# Nanobody variants against an Acinetobacter DUF1871 protein

A tryptophan on a helix is the most distinctive residue of this site on the DUF1871 domain-containing protein from Acinetobacter, and the starting nanobody gathered aromatic side chains around it. All structures and binding outcomes here were computed, and none was measured in an experiment.

Target: MFTEENRHVSLLHAINKILIKDWDPLYIYRNPALQDEYEEYLPSLFRFICEQASETEIFEYLWWVENKVMEVKGNKTHTLKIAHLLKDLQED

Starting nanobody: QLQLVESGGGLVQAGGSLRLSCTASGSIISAGWFRQGPGKEREFVAYIFIRVGTIYYADSVKGRFTISRDNAKNTLYLQMNSLKSEDTAVYYCAAAPSGLLGVDVWGKGTRVTVSS

Numbering is sequential along each chain and follows no antibody scheme. The tryptophan is target W64, and the site also includes aromatic F48 and Y61, acidic E57 and E60, and basic R47 and K68. Every change was in the binder, and each variant was built on and compared with the best design so far.

1. I29Y replaced an isoleucine that lay against target E57 and E60. Predicted affinity fell. The variant had no reliable pose, so it is only a guess that the ring was too bulky there.

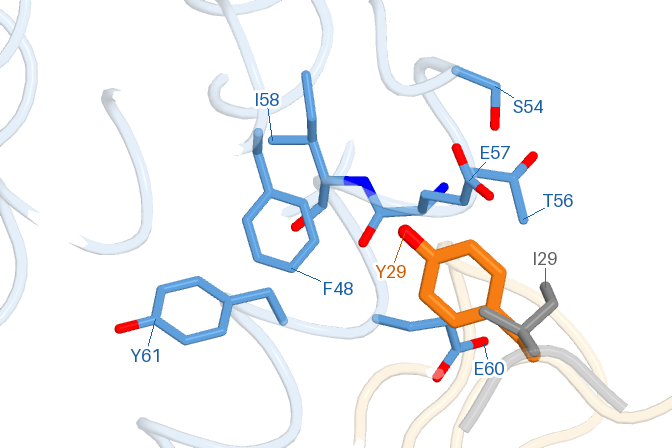
I29Y overlaid on the earlier pose near target E57 and E60, with the old side chain gray, the new one orange and target residues blue. Throughout, dashed lines are the polar contacts of just the one model drawn; the text follows the consensus of the predictions, so the two can differ.

2. L101I altered a leucine that nestled against target T56, F59 and L80 and made a backbone hydrogen bond to K76. Predicted affinity fell sharply, and the binder could not be placed with confidence. Isoleucine is the same size but branches nearer the backbone, which suggests that this patch is sensitive to shape.

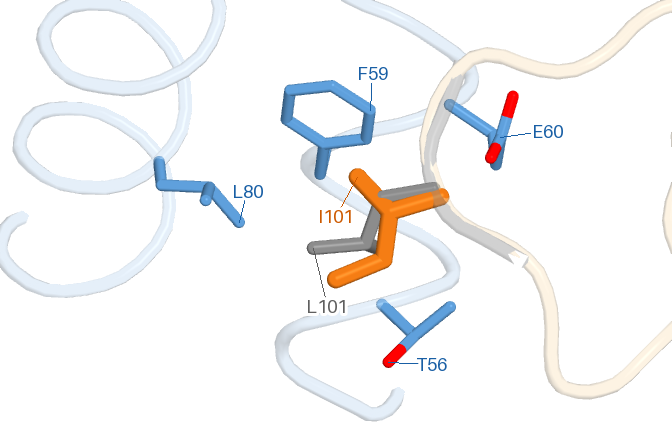
L101I beside target T56, F59, E60 and L80.

3. A96G/L100S changed two residues that only grazed target E60. There was a large fall in predicted affinity, with no dependable pose. Such faint contacts do not explain it, though either change might have loosened the loop carrying binder L101.

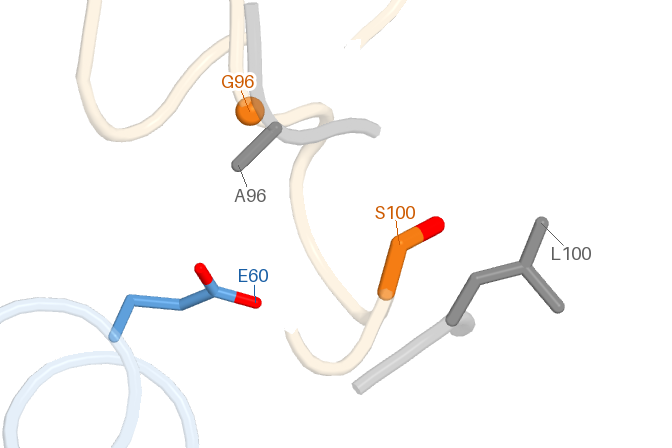
A96G/L100S with target E60.

4. F49I removed a ring seated among target F48, Y61 and W64. Predicted affinity fell steeply. No clear binding mode emerged, but a shorter, branched side chain probably could not span that aromatic cluster.

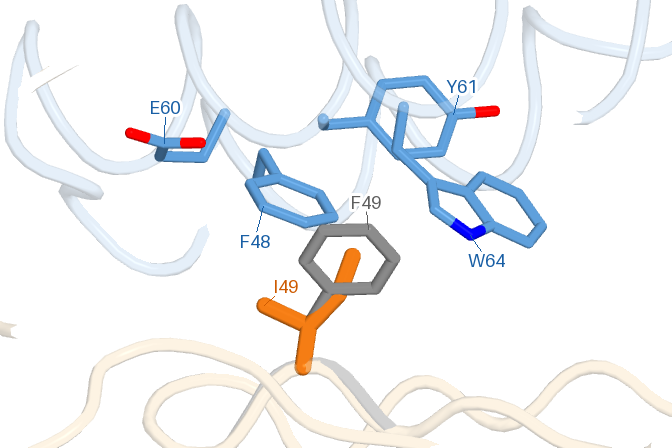
F49I overlaid on the earlier pose, with target F48, Y61 and W64.

5. R51D/G53N replaced an arginine that formed a salt bridge with target E57 and hydrogen-bonded to the backbone of E51 and Q52, plus a glycine that skimmed target R47. Predicted affinity fell a long way, leaving the pose uncertain. Repulsion between the aspartate and the target's glutamates is plausible, but losing the glycine may also have mattered.

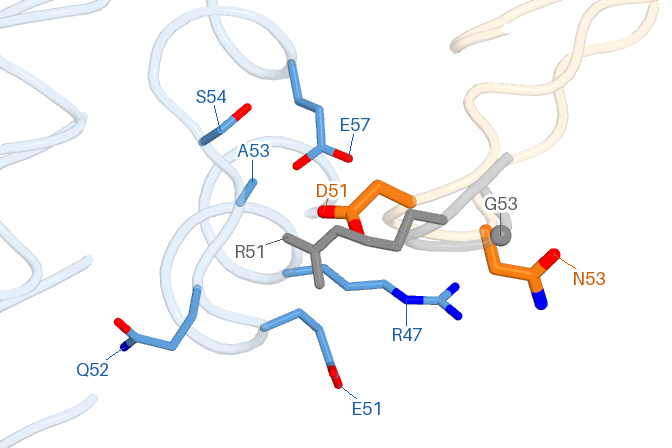
R51D/G53N overlaid on the earlier pose, with target R47, E51, Q52 and E57.

6. T54V/L100E changed a threonine in faint contact with target S44, R47 and F48, and a leucine that brushed target E60. Predicted affinity rose sharply, and both changes were carried forward. Binder V54 now packed against target F48, while binder E100 stayed peripheral and R51 lost its bond to the target E51 backbone. Trading a hydroxyl for a methyl beside a ring is a likely benefit, although neither change was tested alone.

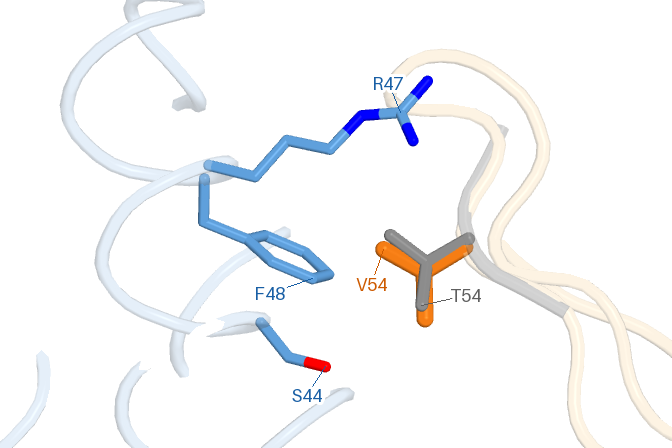
T54V beside target S44, R47 and F48.

7. I29L/Y56F altered the isoleucine, now resting on target T56, E57 and E60, and a tyrosine that hydrogen-bonded to target S44 and Y61 while leaning on Y61 and W64. The pair lowered predicted affinity. Binder L29 hardly reached its neighbors, and F56 kept the packing without the hydrogen bonds. Either loss could have outweighed a new contact between binder V54 and target R47.

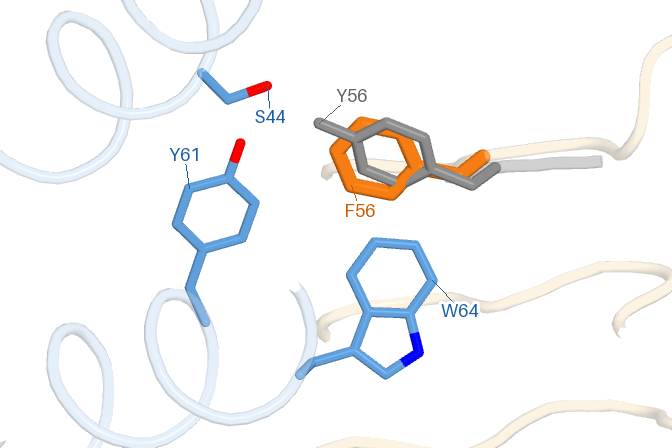
Y56F with target S44, Y61 and W64.

8. F49Y/V52I enlarged the phenylalanine in the target's aromatic cluster and a valine that touched target R47, F48 and E51, its backbone bonded to R47. Predicted affinity fell heavily, and no trustworthy pose remained. One or both positions may lack room for even one added hydroxyl or methyl.

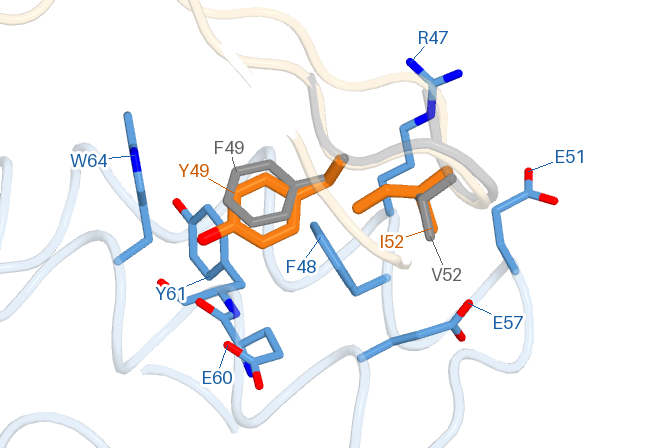
F49Y/V52I overlaid on the earlier pose, with target R47, F48, Y61 and W64.

9. R51T removed the arginine's salt bridge and packing with target E57, along with its bond to the Q52 backbone. Predicted affinity fell. The threonine hydrogen-bonded to target E57 through both side chain and backbone, and binder V54 gained contact with target R47. Those gains apparently did not make up for what the arginine had supplied.

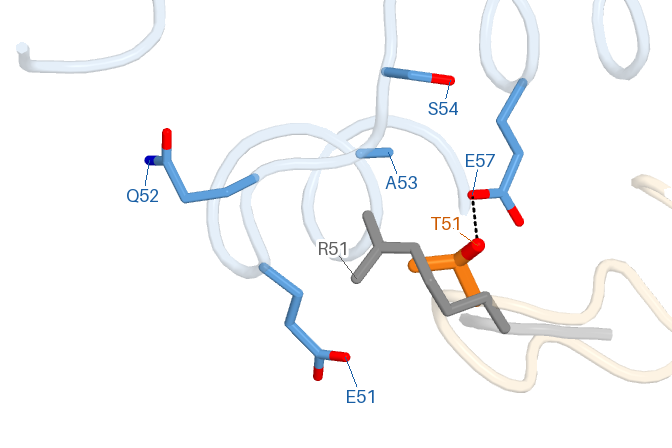
R51T near target E51, Q52 and E57.

10. V52Q put a polar side chain where valine met target R47, F48 and E51. Predicted affinity was essentially unchanged, so valine stayed. Glutamine kept the backbone bond to target R47 and the F48 contact, and added a hydrogen bond to E57. Lost packing on target R47 and E51, and between binder R51 and target E57, may have cancelled the gain.

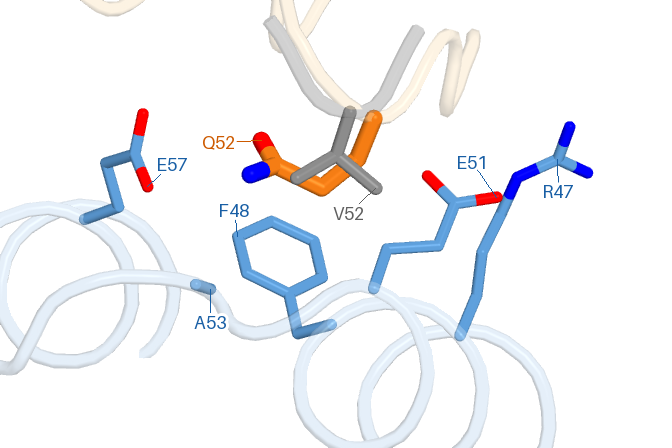
V52Q among target R47, F48, E51 and E57.

11. I29N/G102S changed the isoleucine lying on target T56, E57 and E60, and a glycine whose backbone bonded to target E60 and W63. A steep fall in predicted affinity followed, without a credible pose. Serine may have crowded a close backbone approach, or asparagine may have given up useful packing.

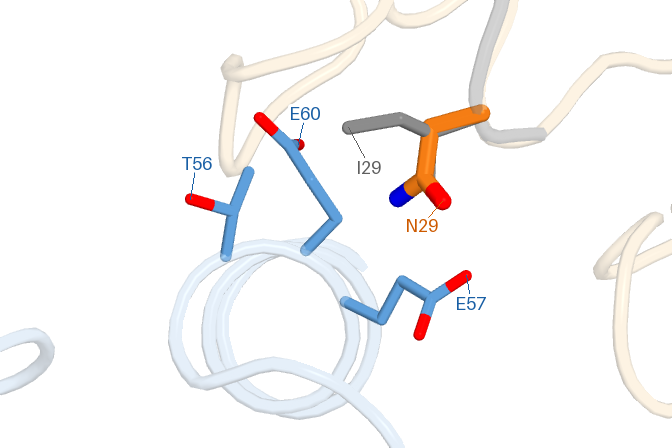
I29N overlaid on the earlier pose, with target T56, E57 and E60.

12. R51N substituted a short amide for the arginine that engaged target E57 and the Q52 backbone. Predicted affinity rose, making this the best design so far. Asparagine both hydrogen-bonded to target E57 and packed against it, so the salt bridge was dispensable. It may suit the spot because it keeps packing that threonine lacked and has less flexibility to lose than arginine.

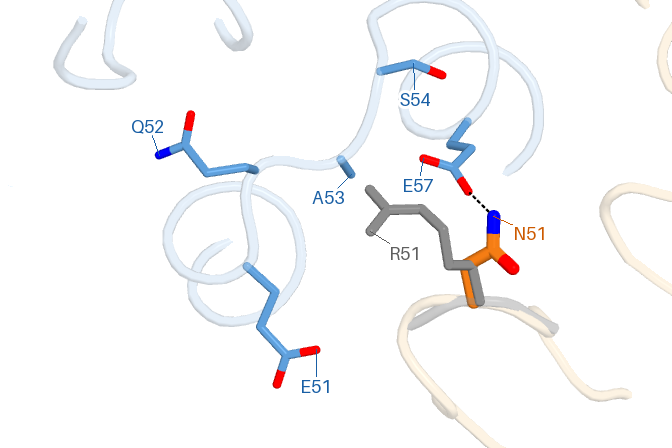
R51N near target Q52, A53 and E57.

13. Y56Q/D104E replaced the tyrosine touching target S44, Y61 and W64, and an aspartate paired with target K68. Predicted affinity rose, and both changes were kept. Binder Q56 retained the hydrogen bond to target S44 and the packing on W64 but let go of Y61, while binder E104 preserved the salt bridge. The longer acid might reach the lysine more comfortably, but the contacts do not explain the gain or assign it to either change.

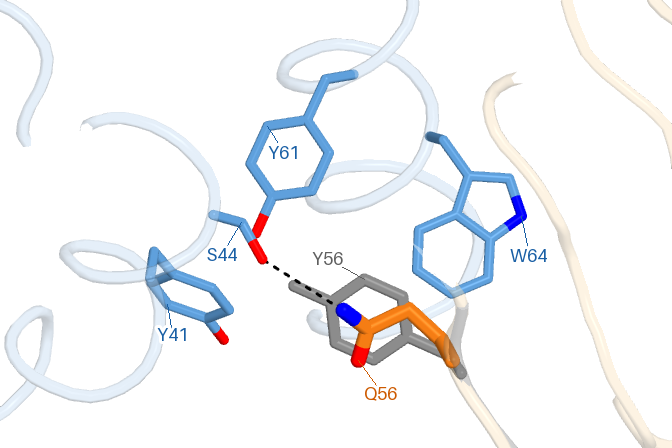
Y56Q with target Y41, S44, Y61 and W64.

14. I29D/F49Y changed the isoleucine beside target E57 and E60 and the phenylalanine against target F48, Y61 and W64. Predicted affinity fell sharply, and the pose shifted. Binder D29 now met target S54 and T56, and binder Y49 traded target W64 for E57 and E60. New backbone bonds formed to target E57, but binder F34, Y47 and V52 lost their packing on target K68, W64 and R47, respectively. An acid among acids, an awkward hydroxyl, or both may have displaced the binder.

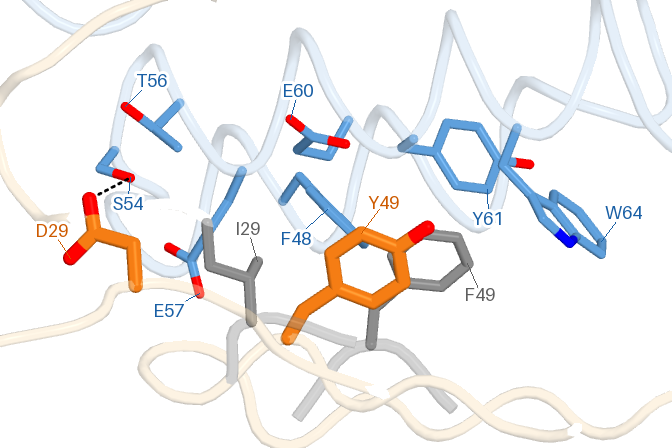
I29D/F49Y with target F48, S54, T56, E57, E60, Y61 and W64.

15. V54L/E100L lengthened a valine resting on target S44, R47 and F48, and restored leucine where glutamate grazed target E60. Predicted affinity held about level, and the variant was not adopted. Binder L54 exchanged target R47 for Y61, binder Q56 lost its bond to target S44, and binder L100 remained marginal. Unless opposing effects cancelled, position 54 accepts either aliphatic residue and the charge at 100 matters little.

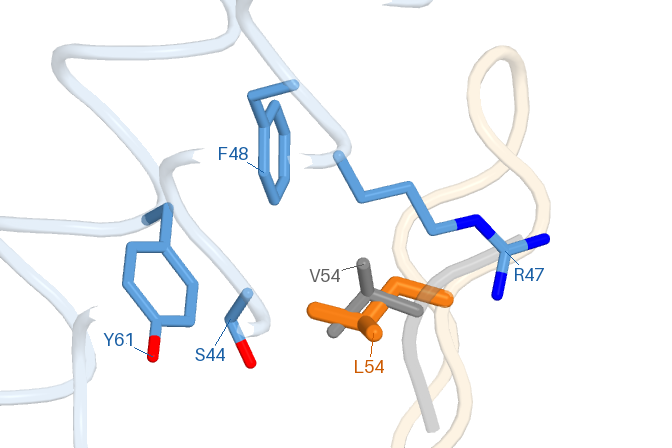
V54L among target S44, R47, F48 and Y61.

16. F49K/G102W replaced the ring contacting target F48, Y61 and W64 and the glycine bonded through its backbone to target E60. Predicted affinity fell greatly, with no convincing placement of the binder. A charge in the aromatic cluster and a large ring at a close backbone contact could each have been costly.

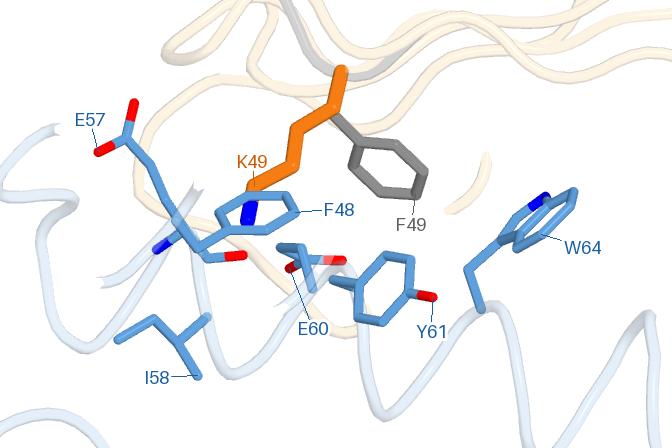
F49K overlaid on the earlier pose, with target F48, Y61 and W64.

17. Y47V/L101F changed a tyrosine lying against target W64 and the leucine on target T56, F59 and L80. The result was a fall in predicted affinity. Both new residues kept the same partners, while binder F49 gained target E60 and binder I29 lost target E57. These contacts give no clear cause, though a side chain can touch the same neighbors and fit them less well.

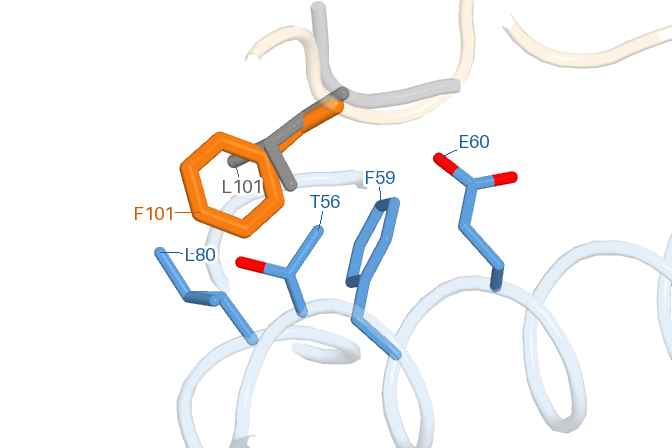
L101F beside target T56, F59, E60 and L80.

18. G53D/E104A altered the glycine that skimmed target R47 and the glutamate paired with target K68. Predicted affinity fell. Binder A104 had no stable contact, D53 scarcely reached target R47, and binder V52 stopped packing against that arginine. The missing salt bridge is a likely contributor, but it was not isolated.

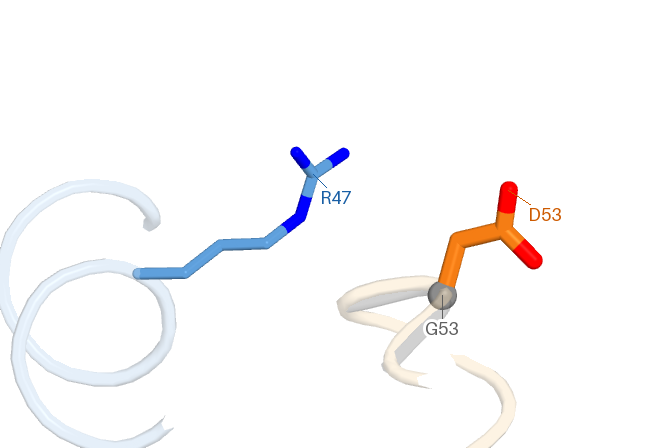
G53D with target R47.

The best design overall was variant 13, carrying R51N/T54V/Y56Q/L100E/D104E. Its modelled interface was confident, and its predicted affinity was far above that of the start.

Final nanobody: QLQLVESGGGLVQAGGSLRLSCTASGSIISAGWFRQGPGKEREFVAYIFINVGVIQYADSVKGRFTISRDNAKNTLYLQMNSLKSEDTAVYYCAAAPSGELGVEVWGKGTRVTVSS

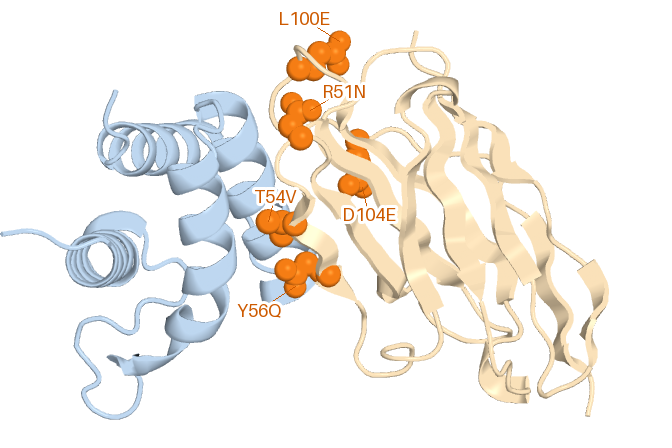
The whole final complex, with the target pale blue, the binder pale orange and side chains that differ from the start as orange spheres.

The predictions favor a binder with two closely fitted hydrophobic anchors: phenylalanine at 49 against target F48, Y61 and W64, and leucine at 101 against target T56, F59 and L80. Binder F44 and Y47 add aromatic cover on target W64. Valines at 52 and 54 suit the surface around target R47 and F48, although a glutamine at 52 or a leucine at 54 appeared tolerable.

Around that core, they favor asparagine at 51 for target E57, glutamine at 56 for target S44, and an acid at 104 for target K68, which binder F34 also touches. Isoleucine at 29 and glycine at 102 are worth keeping, though the evidence for 54, 56, 102 and 104 comes only from paired changes.

They argue against isoleucine at either anchor, tyrosine at 29 and threonine at 51. Less certainly, they also disfavor a hydroxyl or charge at 49, and acids at 29 or 51 facing the target's glutamates.